# Shaping a nanobody against a bacterial racemase

Our target is a bacterial Asp/Glu/hydantoin racemase, possibly one domain of a longer protein: MGNLALIHTVPPLIEVFNKLCADLLPGVQVMHILDEPLLKIIRKNPDSKREYLVQRLKDHVLAVEETGADVALVTCSSASPFVDDIREECSIPVLKIDDAMLAEAVRRGARIGVVATNRTTLDPTRQALERLAKSMGKDIEVITVFVEDALQPLIQGEGAVHDRKVKDAVKGLFTEVDVVVLAQASMARVLDIIKRPSLNT

We start from this 119-residue nanobody: EVQLLESGGGLVQPGGSLRLSCAASGRLPGVYSMAWFRQAPGKERELVSEIYITSRLYYADSVKGRFTISRDNSKNTLYLQMNSLKPEDTAVYYCNALLPSKRAFESYWGQGTLVTVSS

Predicted structure:
Amino acid sequence: MGNLALIHTVPPLIEVFNKLCADLLPGVQVMHILDEPLLKIIRKNPDSKREYLVQRLKDHVLAVEETGADVALVTCSSASPFVDDIREECSIPVLKIDDAMLAEAVRRGARIGVVATNRTTLDPTRQALERLAKSMGKDIEVITVFVEDALQPLIQGEGAVHDRKVKDAVKGLFTEVDVVVLAQASMARVLDIIKRPSLNT
Amino acid sequence: EVQLLESGGGLVQPGGSLRLSCAASGRLPGVYSMAWFRQAPGKERELVSEIYITSRLYYADSVKGRFTISRDNSKNTLYLQMNSLKPEDTAVYYCNALLPSKRAFESYWGQGTLVTVSS
């Protein structure tokens, strides 16, 4: 029996993860922290508020450590850059929502493509892949692709245009890579992870 | 620390079967997944099959339908049943365990067991 702590920034994820954990991890005790303001601050002032954001996230992890959590999972992909800053100072593992997907990609191929509709996710995703590959003793090559005009159609309700642009970019990448990772916009990212995506891997 | 010891490799004719075992010991609580990798001469190590803490399974396309991954939690042992073996399956097979760590995940490897499929 283990204790899992989940740190969210959007309310619907509490019920989503309660259902997932009950179905997939029976016997694991689950605890939630919801911090809606955290996401709003990240979207507005990420660089100028970096120390504040790091400390606030660290305080959440320390709080769940006091309740006996064995692992913490930060479910907000926009908070992922700040997790890296706190990991060494916490007594339990702190996972980012995309760590498992990225680890699986590293395990499945040596040439990894990253497709993103938000430019700010490319460098952090590449760096995470490179760190995971090093910890696993594997050499990888990462190729990143930004799909510049795909995010706006999704926001405007034209999901089919978004999906086609992303699909075309992925198809082009498979001439050069073994595995593709989709690093979609952060507001949809957690839901997409459940359905991710192994086009040919 | 996690220690992994593979066994069950050997020489077999095409169409034959082998069962690999991987005995795990050490710090086992919280293992995220266990997996079999293989490395053929002159090729990169590749993921063959993986079983996750959730019991979700993964198989590489090249082995789907022929290989079956399983585990016995009471014995901390991972298995790979390999049927309908082909010369292309010739490789050193490695057991692997993936655990959460302060650096996200940490990977532990066995020493490998050689499987040769040859007439």
């Amino acid at each position: 029996m283990g204790n899992l702590a989940l740190i969210h920034t959007v309310p619907p994820l509490i019920e989503v993860f309660n259902k997932l954990c009950a179905d997939l991890l029976p016997g694991v005790q689950v605890m939630h922290i919801l911090d809606e303001p955290l996401l709003k601050i990240i979207r507005k002032n990420p660089d100028s508020k970096r120390e504040y954001l790091v400390q606030r996230l660290k305080d959440h992890v320390l709080a769940v450590e006091e309740t006996g959590a064995d692992v913490a999972l930060v479910t907000c992909s926009s908070a992922s850059p700040f997790v890296d800053d706190i990991r060494e100072e916490c007594s339990i593992p702190v996972l980012k929502i995309d760590d498992a997907m990225l680890a699986e990609a590293v395990r499945r191929g040596a040439r990894i493509g990253v497709v993103a509709t938000n430019r700010t996710t490319l460098d952090p995703t590449r760096q995470a892949l490179e760190r995971l590959a090093k910890s696993m003793g594997k050499d990888i090559e990462v190729i990143t692709v930004f799909v510049e005009d795909a995010l706006q159609p999704l926001i405007q309700g034209e999901g089919a245009v978004h999906d086609r642009k992303v699909k075309d970019a992925v198809k082009g990448l498979f001439t050069e890579v073994d595995v593709v990772v989709l690093a979609q916009a952060s507001m949809a990212r957690v839901l997409d992870i459940i359905k991710r995506p192994s086009l040919n891997t | 620390e996690v220690q992994l010891l593979e066994s069950g490799g050997g020489l077999v004719q095409p169409g034959g079967s082998l069962r690999l075992s991987c005995a795990a010991s050490g710090r086992l609580p919280g293992v995220y997944s266990m997996a079999w990798f293989r490395q053929a001469p002159g090729k990169e190590r590749e993921l063959v099959s993986e079983i996750y803490i959730t019991s979700r399974l993964y198989y590489a396309d090249s082995v789907k339908g022929r290989f079956t991954i399983s585990r016995d939690n009471s014995k901390n042992t991972l298995y790979l049943q390999m049927n309908s073996l082909k010369p292309e399956d010739t490789a050193v097979y490695y057991c692997n365990a993936l655990l959460p760590s302060k650096r996200a995940f940490e990977s532990y490897w066995g020493q490998g067991t050689l499987v040769t499929v040859s007439s």

Residues are numbered sequentially along each chain, with no antibody numbering scheme. The site centers on a helical stretch of the target carrying D99, A100, A103, E104, R107 and R108. Around it lie L24 and L25, the segment from E88 to L95, and S135 and M136. The nanobody reaches this surface with all three CDR loops and part of its framework.

Every structure and binding change here is a computational prediction, not an experimental observation. We compare each variant with the baseline, the best design up to that point.

## 1. S101Y

We begin in CDR3, replacing S101, which only grazes the target's P93, with tyrosine. Predicted binding is much weaker, and we keep the starting design. The variant cannot be placed reliably on the target. Perhaps the ring has no room here, or it disturbs the shape of the loop.

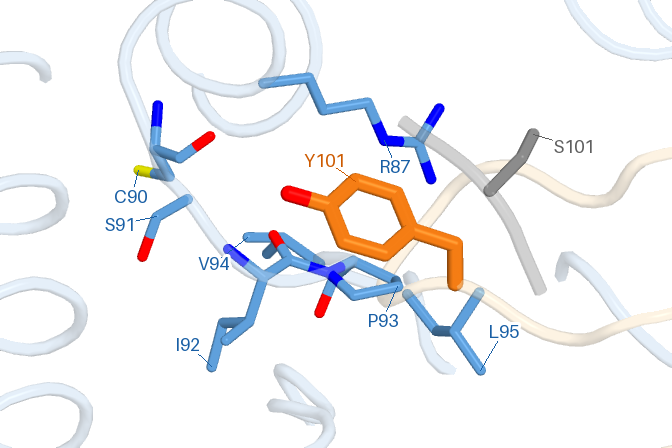
S101Y, laid onto the earlier design's pose near target residues P93 and L95, with the old side chain gray, the new one orange and the target's residues blue. Dashes in these pictures mark polar contacts in a single prediction; the discussion ignores those that don't recur across predictions.

## 2. N96D/S107N

Both replacements are in CDR3. The binder's N96 hydrogen-bonds to the target's R107, while its S107 brushes that arginine and the target's M136. The pair is predicted to improve binding and becomes the baseline.

D96 now forms a salt bridge with the arginine, and the binder's N107 packs against M136. Offering a carboxylate to a positive charge makes chemical sense, but because the replacements arrive together, we cannot divide the credit.

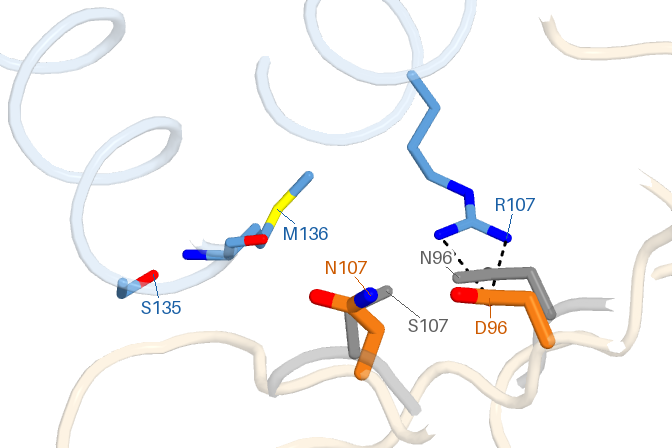
N96D/S107N beside the target's R107, S135 and M136.

## 3. I53G

In CDR2, I53 rests against the target's L25, and glycine removes its side chain entirely. The predicted effect is strongly negative, so I53 stays. No dependable binding arrangement emerges. The likely costs are a lost hydrophobic contact and a floppier loop.

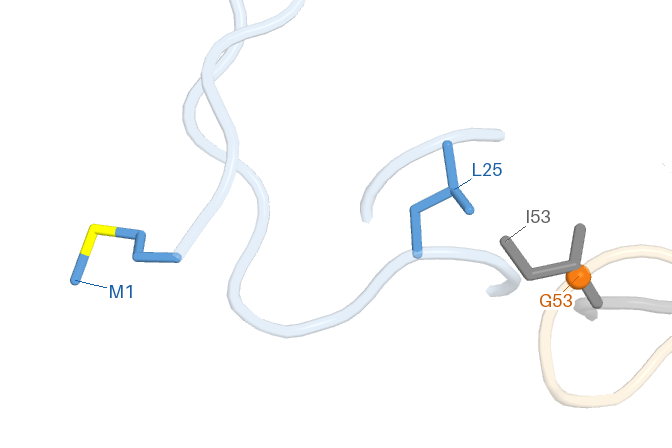
I53G with the target's M1 and L25.

## 4. Y32S

Y32, in CDR1, packs against the target's A100 and hydrogen-bonds to its E104. We exchange it for serine. This is expected to hurt binding badly, and the baseline stands. The complex is too uncertain to read contacts from. Serine keeps a hydroxyl, but probably lacks the reach and packing surface of the ring.

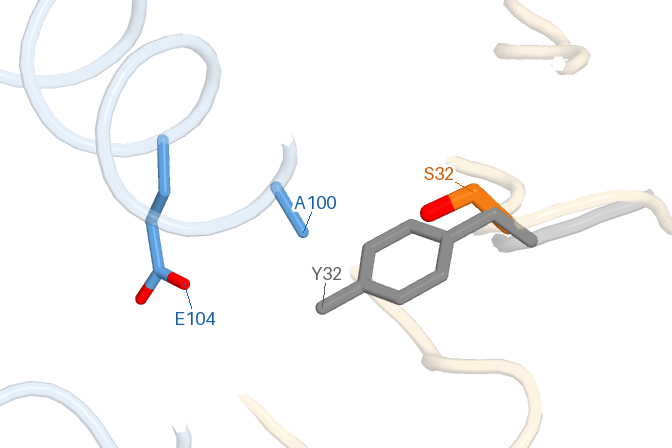
Y32S with the target's A100 and E104.

## 5. N107V

The binder's N107, in CDR3, lies against the target's M136 and here becomes valine. Predicted binding is essentially unchanged, so we retain asparagine. Valine also packs against M136, suggesting that this contact does not need a polar amide.

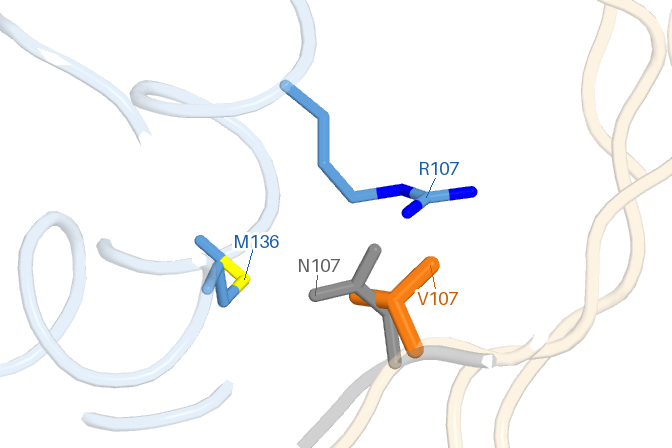
N107V near the target's R107 and M136.

## 6. Y32D

Now aspartate replaces the binder's Y32, the partner of the target's A100 and E104. The variant is predicted to bind far more weakly and is set aside. Again, there is no trustworthy placement. Aspartate may repel E104, but since neutral serine also fares badly, losing the long aromatic side chain is the simpler explanation for both.

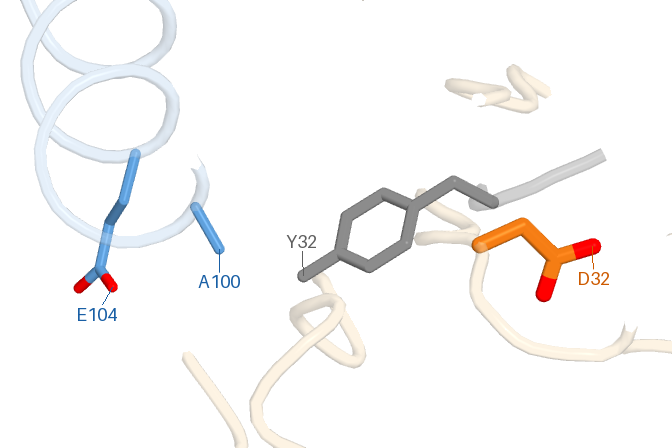
Y32D beside the target's A100 and E104.

## 7. L98Q

L98, in CDR3, packs against the target's R107. We substitute the more polar glutamine. This is predicted to impair binding, and leucine stays.

Q98 still packs against the arginine and hydrogen-bonds to it, as does the binder's N107. Meanwhile, the binder's Y32 loses its contacts with the target's A100 and E104. The new hydrogen bonds apparently do not make up for that disruption.

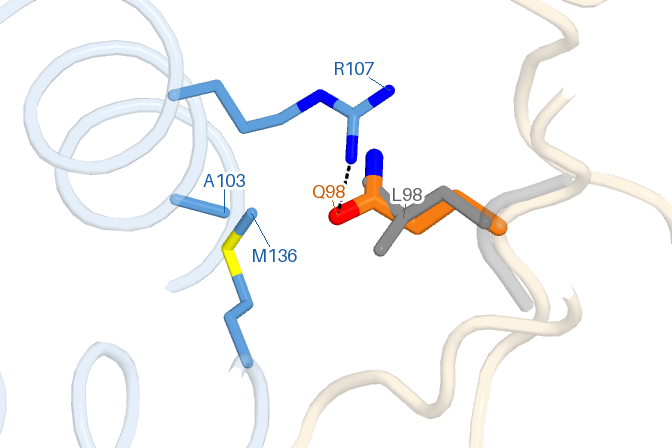
L98Q among the target's A103, R107 and M136.

## 8. Y52F

In the baseline, CDR2's Y52 packs against the target's E104 and hydrogen-bonds to its R108. Phenylalanine removes just the hydroxyl. The predicted effect is neutral, and we keep tyrosine.

F52 preserves the packing without the hydrogen bond. Elsewhere, the binder's R103 and F105 gain contacts with the target's S135 and L132, respectively. The hydroxyl seems dispensable, though those gains could mask a small cost.

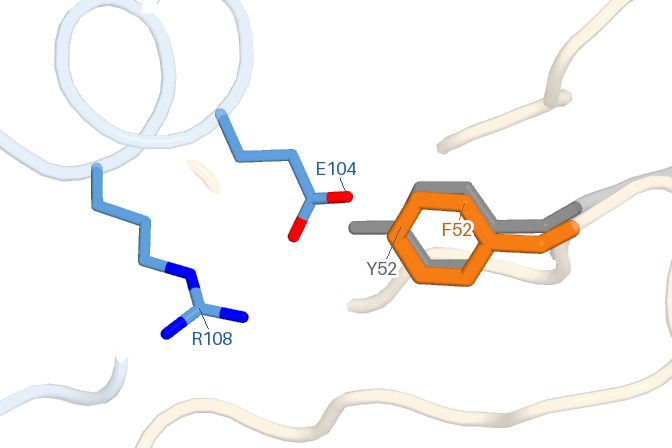
Y52F with the target's E104 and R108.

## 9. S33Q

S33, in CDR1, makes only glancing contact with the target's R107. Glutamine lengthens the side chain. Predicted binding is much weaker, leaving the baseline in place. With no reliable complex to inspect, we can only suspect that glutamine crowds the binder residues already gathered around that arginine.

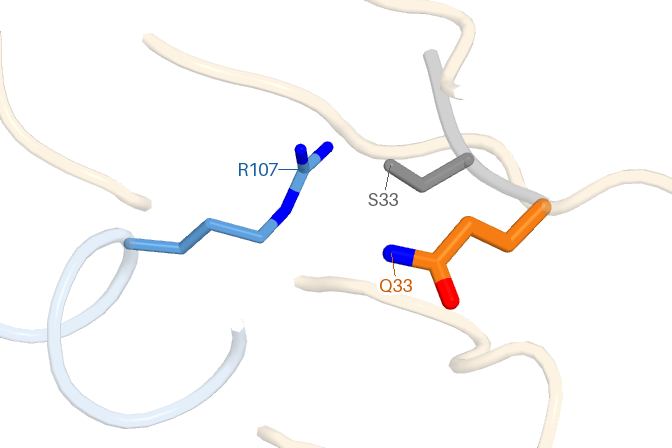
S33Q next to the target's R107.

## 10. R56F/P100A

The binder's R56, in CDR2, forms a salt bridge with the target's E104, although it also sits near the like-charged R108. The binder's P100, in CDR3, packs against the target's V71 and P93. Replacing them with phenylalanine and alanine is expected to hurt severely, and neither replacement is kept.

The variant finds no convincing position on the target. Losing the salt bridge, losing proline's packing and rigidity, or both could be responsible.

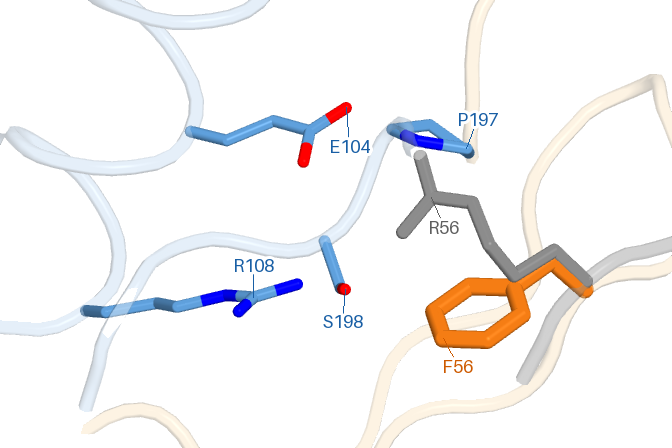
R56F, laid onto the earlier design's pose near the target's E104 and R108.

## 11. N107L

We return to the binder's N107, against the target's M136, and substitute leucine. The predicted effect is negative, so asparagine remains.

Leucine still packs against M136, but other contacts shift. The binder's Y32 and R56 lose their polar bonds to the target's E104, and its L47 leaves the target's R107. The binder's S33 gains a hydrogen bond to that arginine, while its E50 pairs with the target's R108 but approaches the like-charged E104. Since valine is tolerated, leucine's greater bulk is a likelier cause than its hydrophobicity.

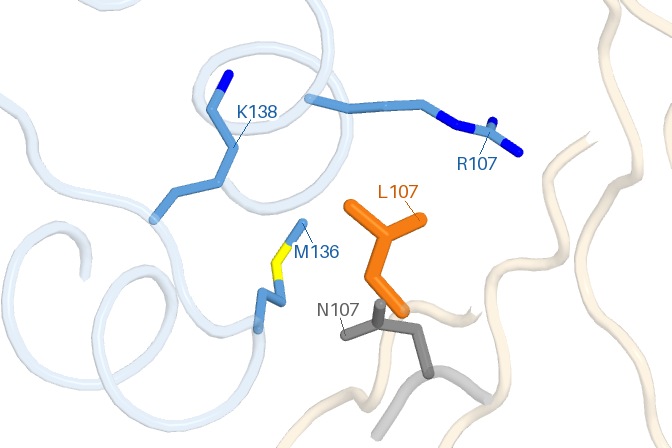
N107L near the target's R107, M136 and K138.

## 12. E106T

E106, in CDR3, has no consistent contact with the target. We make it a threonine. This variant is predicted to bind more tightly and becomes the baseline.

T106 hydrogen-bonds to the backbone of the target's S135, while the binder's R103 packs against S135 and its F105 against the target's L132. The shorter, neutral residue may let the loop settle closer. Those two packing contacts also appear with Y52F, without a predicted gain, so they are unlikely to be the whole explanation.

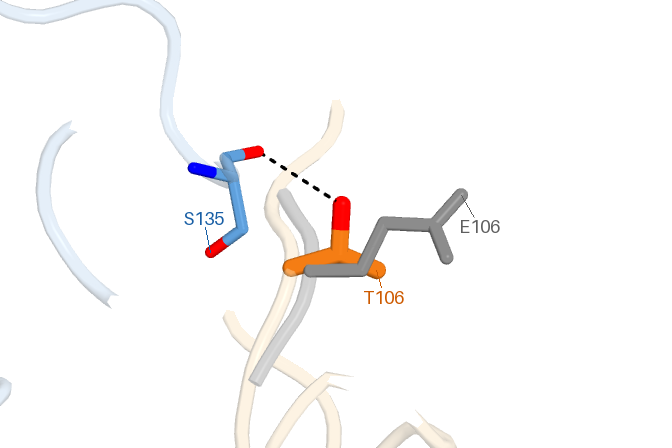
E106T beside the target's S135.

## 13. G30F

G30, in CDR1, also lacks a lasting target contact. Here we introduce phenylalanine. Predicted binding is stronger, and we carry the replacement forward.

F30 packs against the target's G2, L4, V28 and V71. The binder's P29 now meets the target's D70, and its Y32 adds packing against the target's E104. The ring probably helps by covering a largely hydrophobic patch that glycine leaves unused.

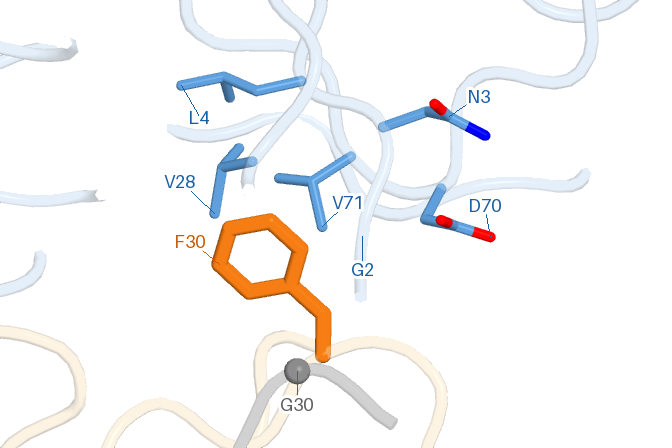
G30F among the target's G2, L4, V28, D70 and V71.

## 14. K102P

K102, in CDR3, hydrogen-bonds to the backbone of the target's C90. We replace it with proline. This is predicted to impair binding, so lysine stays.

P102 merely skims the target's R87, and the C90 bond is gone, although the binder's R103 gains a salt bridge with the target's E88. Proline cannot donate a hydrogen bond and restricts the backbone, either of which could explain the result.

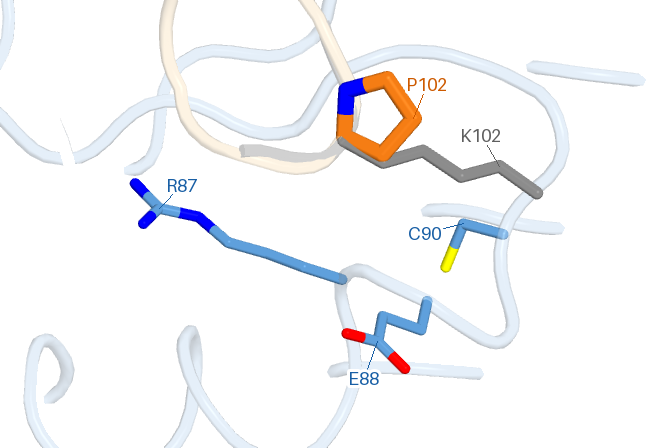
K102P near the target's R87, E88 and C90.

## 15. F30L

The binder's F30 covers the target's G2, L4, V28 and V71, and here becomes leucine. Predicted binding is about the same, and the baseline keeps phenylalanine.

L30 holds these contacts except L4, while the binder's E50 gains packing against the target's R107. The patch appears to accept a sizable hydrophobic side chain, aromatic or not.

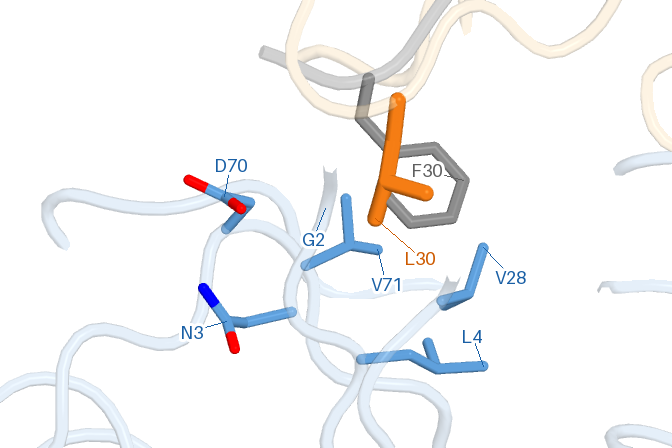
F30L among the target's G2, L4, V28 and V71.

## What this target wants

The best design overall carries G30F/N96D/E106T/S107N: EVQLLESGGGLVQPGGSLRLSCAASGRLPFVYSMAWFRQAPGKERELVSEIYITSRLYYADSVKGRFTISRDNSKNTLYLQMNSLKPEDTAVYYCDALLPSKRAFTNYWGQGTLVTVSS

It is predicted to bind far more tightly than the starting nanobody, and its interface is modelled with confidence. The T106 hydrogen bond does not persist in this model, so that replacement's benefit remains partly unexplained.

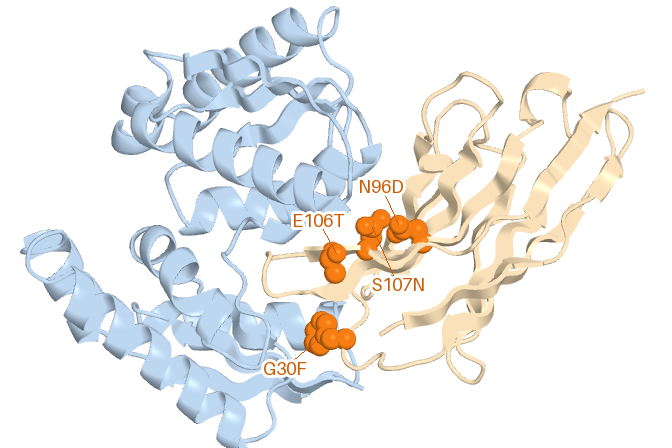
The whole final complex, with the target pale blue, the binder pale orange and the side chains that differ from the start as orange spheres.

The predictions favor surrounding the target's R107 with acids, the binder's E50 and D96, and with hydrophobic packing from F37, L47 and L98. The target's E104 is served by the binder's Y32 and R56 and by an aromatic ring at position 52.

Around that center, they favor phenylalanine or leucine at binder position 30 for the target's V28 and V71, I53 for its L25, and K102 for its C90 backbone. Threonine is preferred to glutamate at binder position 106, and a compact asparagine or valine suits position 107. The binder's F105 packs broadly from the target's L95 to A103 and against L132, though it is never varied.

On the binder, the predictions argue against shrinking Y32 or I53, putting glutamine at 33 or 98, tyrosine at 101, proline at 102 or leucine at 107, and combining R56F with P100A. They favor filling unused hydrophobic surface while preserving the contacts around the target's E104 and R107.